Designing a minibinder for phosphohistidine phosphatase SixA

The target is phosphohistidine phosphatase SixA from a candidate division Zixibacteria bacterium.

Target sequence: MRFYIVRHAQAKSKEEDPERPLTEIGRQEIKQTGSLAAEREMKNVTKIFHSGKARAKETAELLAEHTNPDIKPEEAQGLQPKDDPKHWVDRLKNGEFAGDVAVVGHLPHVARLATHLLCKNADEDFFDPHGASIFCLEQDEDKKWLLKWMITPETT

Starting binder: GRRRGRAFIFPIRPDPEFAERLIKLMKKMIKNPEKYDADEKLLKQMKKNIKILEKGLKEGTIEEDEDAKKAILFFLKLASKYGVGDLFAILR

Here is the predicted structure of the unmutated complex.
């Protein structure tokens, strides 16, 4: 089973737009990282979840378009910036999903979730991903999570 | 500065070969701290992680030791700070 962790793409500030939709740069970055992820088997994703915030929803929609367009992303609990990563750790441990799953969320939660899956005793986040980054985690035969790859845009 | 691509894939394999490449990368960065804008805290972290990985390589415990695993994952913090493209070029 593969689990994909995605930080929402670059969004407008609250001063520019209170709903904080994606910037044009953000839209281009997730299209690129999504297309690369599709080449790395993310075409096999069966569900894409997001936090419900506009920036995460828009990122998830563009991600679906470039990985598996038959999927309509769904809002899910436990993906807010300050949510406890245990919520999604427990959903994955309980074997809830038959196929590969992606979540689109926010810092610091996406970094904390990745750290909790990859390490037993993580006191600090090892990840500070750029917006639109995609982390591919794969569970081995012993139910341990391994980081297979990451895809990240570069800043200009 | 040089133009970078808009997205990069970096395969991460927590195995002895990747550990050796990461040690080489961090040693290169330590030798040129101003080039990489590496402050004293980051230099200490790199030196610590080099020692952990070198011990893990000598003992053959890279894939099992949680400290070695964390030291390999420290690469992701470096990639976030400096850009995957520059680090990828060094690791080749």
């Amino acid at each position: 089973m593969r689990f994909y962790i995605v930080r929402h793409a670059q969004a407008k500030s609250k001063e520019e737009d209170p709903e904080r939709p994606l910037t044009e740069i953000g839209r281009q970055e997730i299209k690129q990282t999504g297309s690369l992820a599709a080449e790395r088997e993310m075409k096999n994703v069966t569900k894409i979840f997001h936090s419900g915030k506009a920036r995460a929803k828009e990122t998830a929609e563009l991600l679906a378009e470039h990985t598996n367009p038959d999927i309509k992303p769904e809002e899910a609990q436990g993906l807010q910036p300050k949510d406890d990563p245990k919520h999604w750790v427990d959903r994955l441990k309980n074997g809830e999903f038959a196929g590969d799953v992606a979540v689109v969320g926010h810092l610091p939660h996406v970094a904390r979730l990745a750290t909790h899956l990859l390490c037993k005793n993580a006191d600090e986040d090892f990840f500070d991903p750029h917006g639109a980054s995609i982390f591919c985690l794969e569970q081995d035969e012993d139910k341990k999570w391994l980081l297979k790859w990451m895809i990240t845009p570069e800043t200009t | 500065g040089r133009r970078r691509g808009r997205a990069f894939i970096f395969p991460i394999r927590p195995d002895p070969e990747f550990a050796e490449r990461l040690i080489k990368l961090m040693k290169k960065m330590i030798k040129n701290p101003e080039k990489y804008d590496a402050d004293e805290k980051l230099l200490k972290q790199m030196k610590k992680n080099i020692k952990i990985l070198e011990k893990g390589l000598k003992e053959g415990t890279i894939e099992e030791d949680e400290d070695a695993k964390k030291a390999i994952l420290f690469f992701l913090k470096l990639a976030s700070k400096y850009g995957v493209g520059d680090l990828f070029a060094i690791l080749r």

Every structure and effect on binding described here comes from computation, not experiment.

Variant 1. Can you tell me whether Glu66 to Trp with Gly83 to Lys improves or worsens predicted binding? Result: It worsens it. Before the edits, the binder's helical Glu66 rests against target Lys120, and its loop residue Gly83 grazes target Glu154. The variant cannot be placed reliably, so its contacts offer no explanation. The starting design remains the baseline.

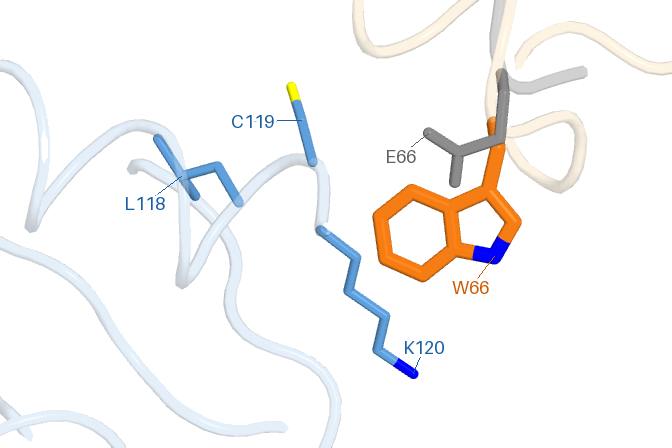
Glu66 to Trp near target Leu118, Cys119 and Lys120, with the old side chain gray, the new one orange and target residues blue. Only one of the repeated predictions is pictured each time, with dashes for its possible hydrogen bonds; only those that persist from model to model count as bonds in the text.

Variant 2. Judge Gly5 to Ser with Gly85 to Ser: does predicted binding drop? Result: No, it climbs. Both glycines only brush target Glu154. Ser5, on the binder's strand, hydrogen-bonds to target Glu29 and, through its backbone, to Gln32. Ser85, in the last helix, bonds to Glu154 through both side chain and backbone. Small hydroxyl groups seem to suit these acidic partners, though neither edit is tested alone. This becomes the baseline.

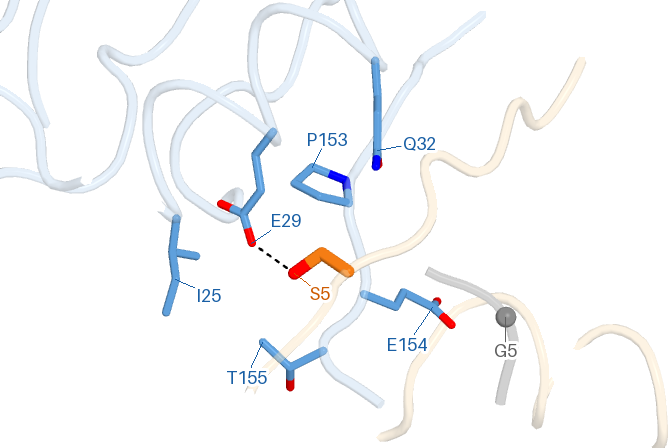
Gly5 to Ser near target Glu29, Gln32 and Glu154, with the old binder laid onto the new pose.

Variant 3. Do Ser5 to Glu and Leu76 to Asn leave predicted binding better or worse than the baseline's? Result: Worse. No dependable pose emerges. Glu5 could repel target Glu29, while polar Asn76 replaces a helical leucine nestled against target Phe127, Leu147 and Met150. Either might be responsible, and the baseline stays.

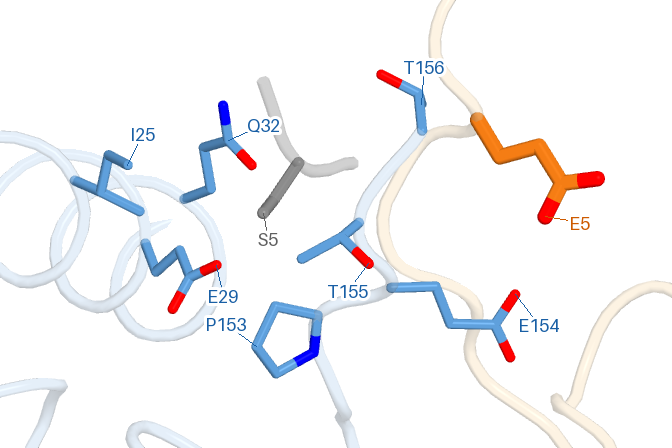
Ser5 to Glu near target Glu29, Gln32 and Glu154, with the variant laid onto the earlier pose.

Variant 4. Do Phe10 to Thr, Ile12 to Trp and Val84 to Tyr improve or worsen modelled binding? Result: Neither; it looks neutral. Thr10 gives up the strand's backbone bond and packing with target Met150. In the following loop, Trp12 still leans on target Leu147, but its backbone bond shifts there from Lys148. Tyr84, in the last helix, adds packing on target Met150 and Thr152. Gains and losses may cancel, and the edits are not kept.

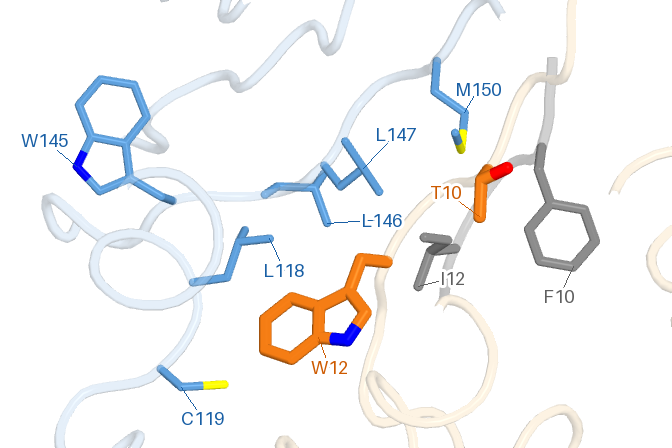
Ile12 to Trp and Phe10 to Thr near target Leu146, Leu147 and Met150, with the old binder laid onto the new pose.

Variant 5. Judge Phe8 to Tyr with Leu76 to Glu: does computed binding drop? Result: Yes, it drops. Phe8 pairs its backbone with target Thr152 in the baseline, but the variant's placement is uncertain. Burying a charge in the hydrophobic patch around the binder's Leu76 is a plausible cost, although Tyr8 may contribute. The baseline stands.

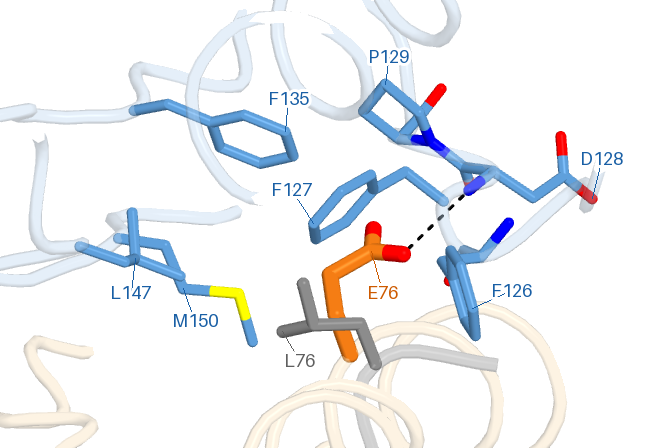
Leu76 to Glu near target Phe127, Phe135, Leu147 and Met150.

Variant 6. With Phe8 to Val and Phe10 to Met, is binding expected to be better or worse? Result: Better. Both strand positions keep their backbone bonds, to target Thr152 and Met150 respectively. Val8 adds packing against Thr152 and Glu154, while Met10 loses the ring's packing on Met150. Valine favors strands and may fit more snugly here, but the credit belongs to the pair, which enters the baseline.

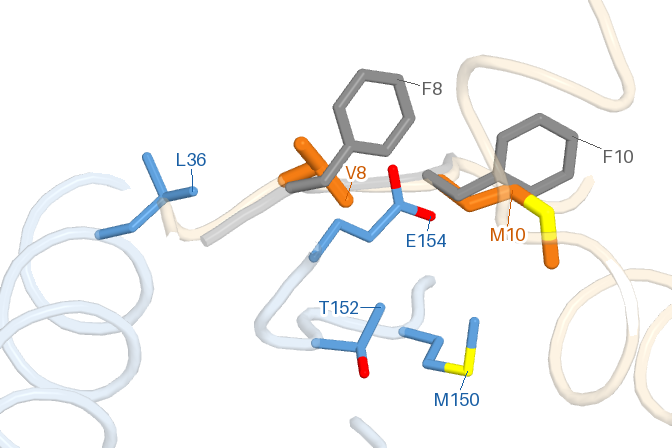
Phe8 to Val and Phe10 to Met near target Met150, Thr152 and Glu154.

Variant 7. Can you tell whether Val8 to Gln, Glu66 to Gln and Val84 to Phe improve or worsen predicted binding? Result: They worsen it greatly. Gln8 keeps the backbone pairing but loses valine's packing on target Thr152 and Glu154. Phe84 reaches target Met150 and Thr152 but loses the backbone bond to Glu154. Gln66 meets target Lys120 just as glutamate does, so suspicion falls on the other two. Nothing is carried forward.

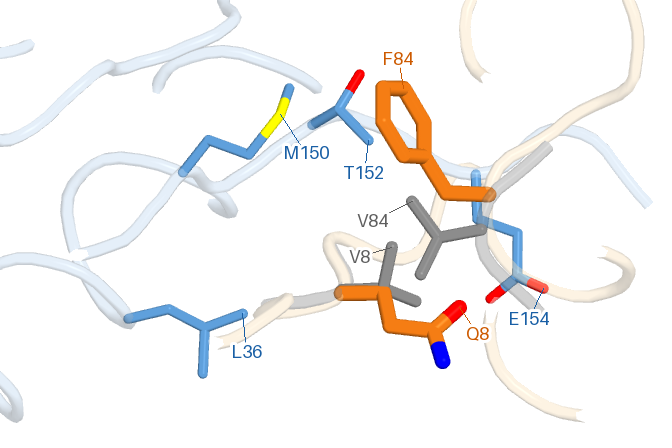
Val8 to Gln and Val84 to Phe near target Met150, Thr152 and Glu154.

Variant 8. Judge Glu66 to Ser, Leu76 to Val and Gly83 to Leu: does modelled binding drop? Result: Yes, sharply. Ser66 loses the packing and hydrogen bond with target Lys120, and Val76 no longer reaches target Met150. Leu83 finds no lasting partner, while its neighbor Val84 loses its bond to target Glu154. The shorter side chains probably leave gaps. The baseline is unchanged.

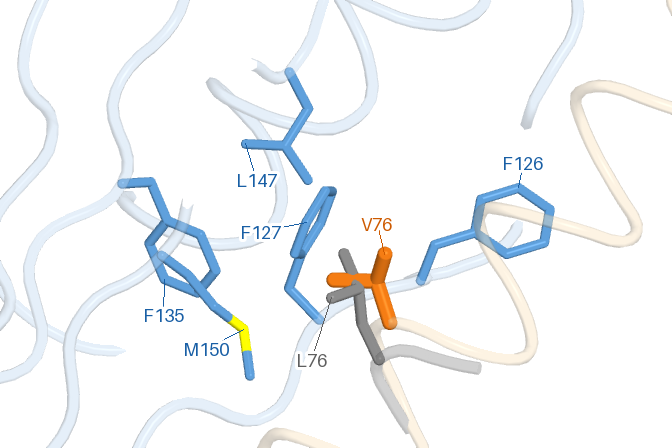
Leu76 to Val near target Phe127, Leu147 and Met150.

Variant 9. Do Ile9 to Gln, Gly83 to Ala and Ser85 to Ala leave predicted binding better or worse? Result: Far worse. There is no trustworthy pose to inspect. In the baseline, the strand's Ile9 lies against target Arg40, Trp149 and Ile151, a largely nonpolar surface that glutamine may suit poorly. Ala85 also lacks the hydroxyl that bonds to target Glu154. All three edits are dropped.

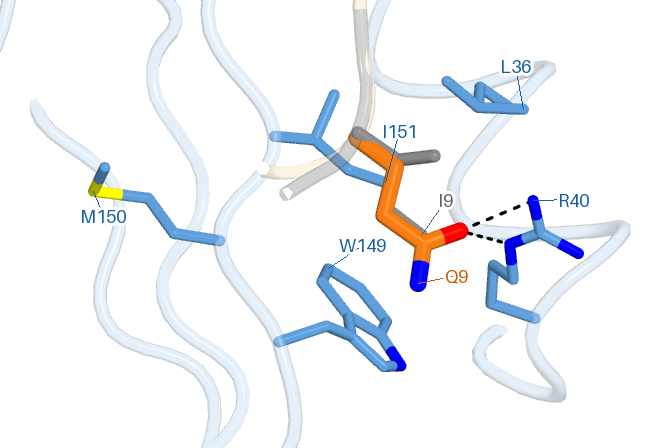
Ile9 to Gln near target Arg40, Trp149 and Ile151.

Variant 10. Do Val8 to Gln and Val84 to Phe, on their own, improve or worsen computed binding? Result: They worsen it greatly. Again Gln8 loses its packing, and Phe84 trades its bond to target Glu154 for contact with Met150 and Thr152. The decline in variant 7 therefore does not require Gln66, though these two edits remain unseparated. The baseline holds.

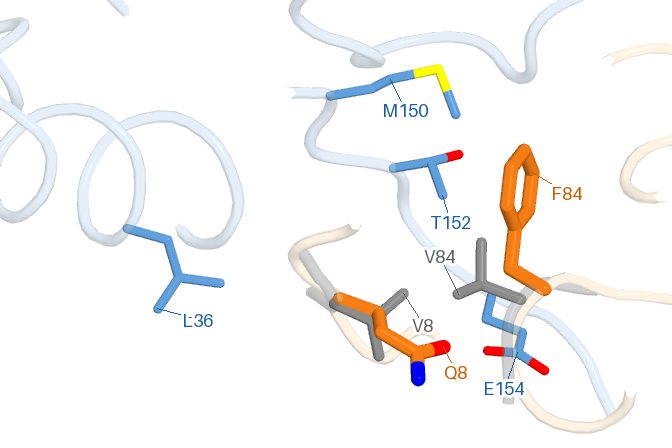
Val8 to Gln and Val84 to Phe beside target Leu36, Met150, Thr152 and Glu154.

Variant 11. Judge Arg4 to Leu, Leu76 to Tyr and Ser85 to His: does predicted binding drop? Result: Yes, steeply. The backbone bond at loop position 4 moves from target Thr156 to Glu154, and the binder's Arg6 loses its own pairing with Glu154. His85 only skims that glutamate, while Tyr76 keeps leucine's partners. Disturbed bonding around the target's tail is a likely cause. The edits are discarded.

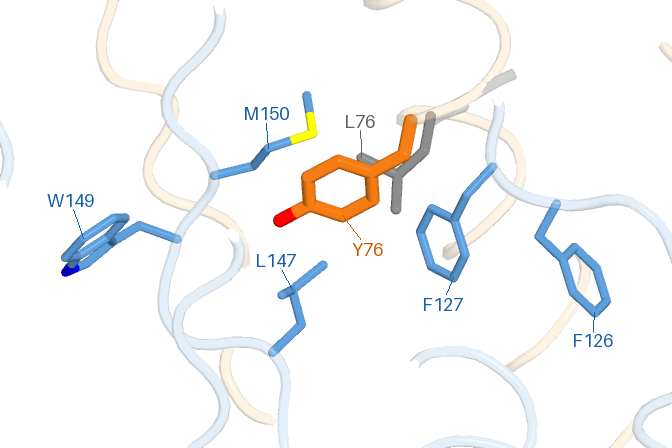
Leu76 to Tyr near target Phe127, Leu147 and Met150.

Variant 12. With Arg3 to Lys and Ile9 to Met, is binding expected to be better or worse than the baseline's? Result: Neither; it looks about equal. Lys3, in the opening loop, still rests on target Thr155, and Met9 still meets target Arg40, Trp149 and Ile151. Similar chemistry plausibly preserves both contacts. The baseline is retained.

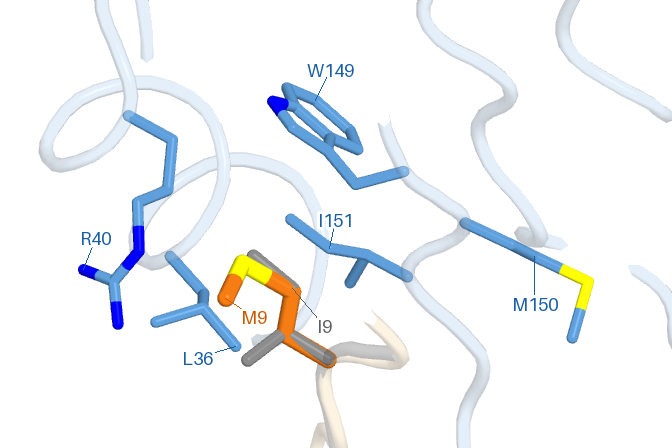
Ile9 to Met near target Arg40, Trp149 and Ile151.

Variant 13. Can you tell whether Ile9 to Asp with Glu66 to Trp improves or worsens modelled binding? Result: It worsens it greatly. Asp9 forms a salt bridge with target Arg40 but abandons Trp149 and Ile151. Trp66 lies against target Cys119 and Lys120 but loses the bond to Lys120's backbone, and the binder's Lys69 and Lys70 lose their bonds nearby. One salt bridge apparently cannot repay these losses. The baseline stays.

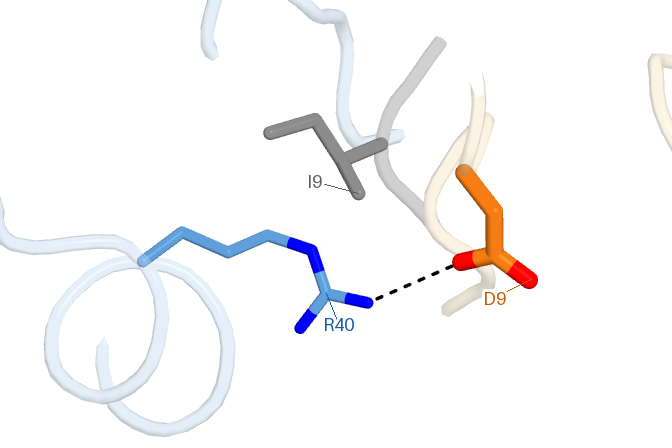
Ile9 to Asp beside target Arg40, with the old binder laid onto the new pose.

Variant 14. Judge Arg3 to Lys, Pro14 to Arg and Leu91 to Ala: does computed binding drop? Result: No, it rises. Lys3 keeps the contact with target Thr155, loop residue Arg14 just brushes target Leu146, and helical position 91 has no steady target contact before or after. A few contacts elsewhere even disappear, so the contacts do not explain the gain. All three edits join the baseline.

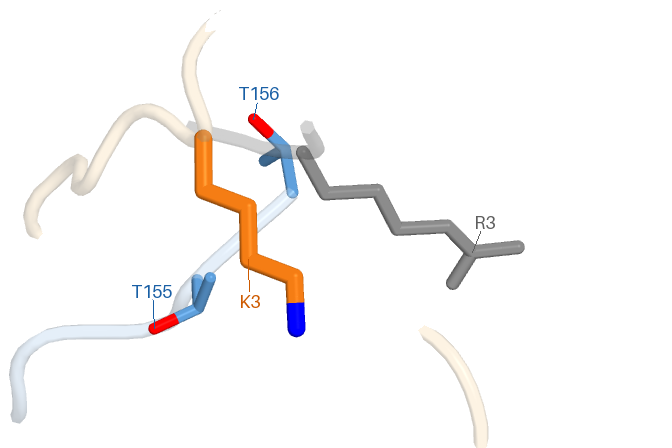
Arg3 to Lys near target Thr155 and Thr156.

Variant 15. Do Ile9 to Met, Gln45 to Glu and Phe88 to Tyr leave predicted binding better or worse? Result: Worse. Met9 keeps isoleucine's partners, but the binder's Val8 stops packing on target Thr152. Helical positions 45 and 88 make no lasting target contact in either form, so any effect of theirs is probably indirect. The baseline stands.

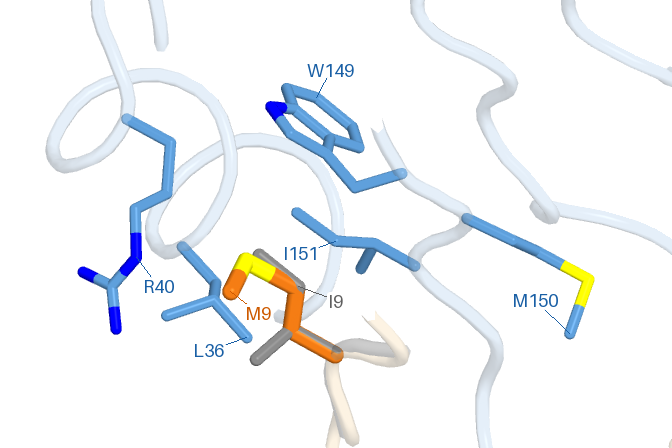
Ile9 to Met beside target Leu36, Arg40, Trp149 and Ile151.

Variant 16. Does Ile9 to Met with Glu59 to Lys improve or worsen expected binding? Result: It worsens it. Met9 keeps the same partners, and helical position 59 stays out of steady contact. The binder's Arg6 gains a salt bridge to target Glu154, but Val8 again loses its packing on Thr152. Methionine may unsettle the strand, though the neutral variant 12 leaves that in doubt. These edits are not kept.

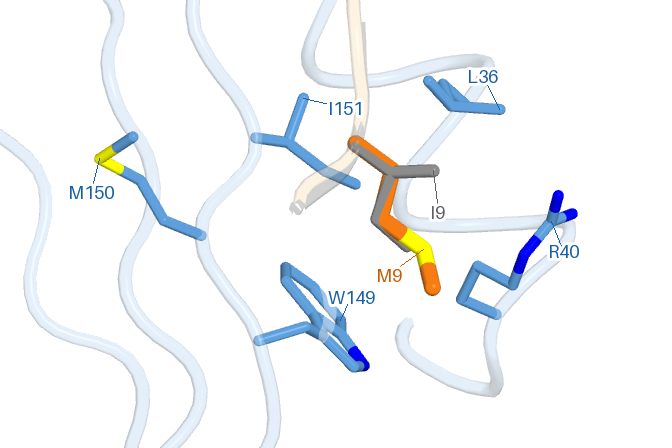
Ile9 to Met among target Arg40, Trp149, Met150 and Ile151.

The best design overall is variant 14, which combines its own edits with those of variants 2 and 6. It has a confidently modelled interface and is predicted to bind far better than the start.

Final binder: GRKRSRAVIMPIRRDPEFAERLIKLMKKMIKNPEKYDADEKLLKQMKKNIKILEKGLKEGTIEEDEDAKKAILFFLKLASKYGVSDLFAIAR

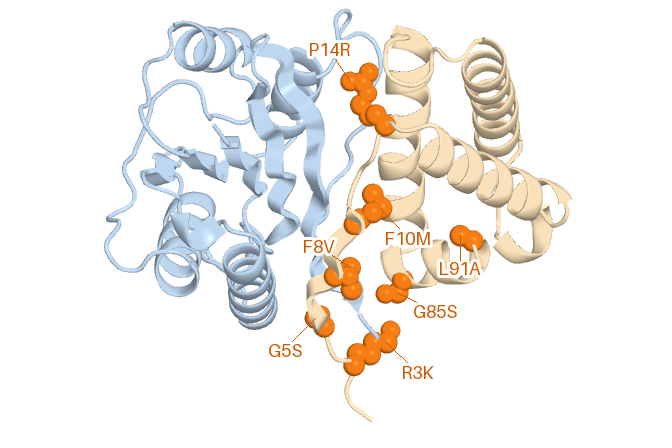
The final complex, with the target pale blue, the binder pale orange and side chains that differ from the start as orange spheres.

What does this target want? The predictions favor a binder whose positions 4 to 12 pair backbone to backbone with target residues Lys148 to Thr156. Along that stretch they favor compact valine at 8, with methionine at 10, and hydrophobic isoleucine at 9 against target Trp149 and Ile151. Serines at binder positions 5 and 85 supply hydrogen bonds to target Glu29 and Glu154, and Val84 adds a backbone bond to the latter. On the binder's third helix, the predictions favor Leu73 against target Leu118 and Phe126, Leu76 against target Phe127, Leu147 and Met150, and a long polar side chain at 66 that reaches Lys120's backbone.

They disfavor polar or charged residues at binder positions 9 and 76, Gln8 paired with Phe84, and edits that cost hydrogen bonds to target Glu154. Because every variant combines edits, these preferences for individual positions remain inferences.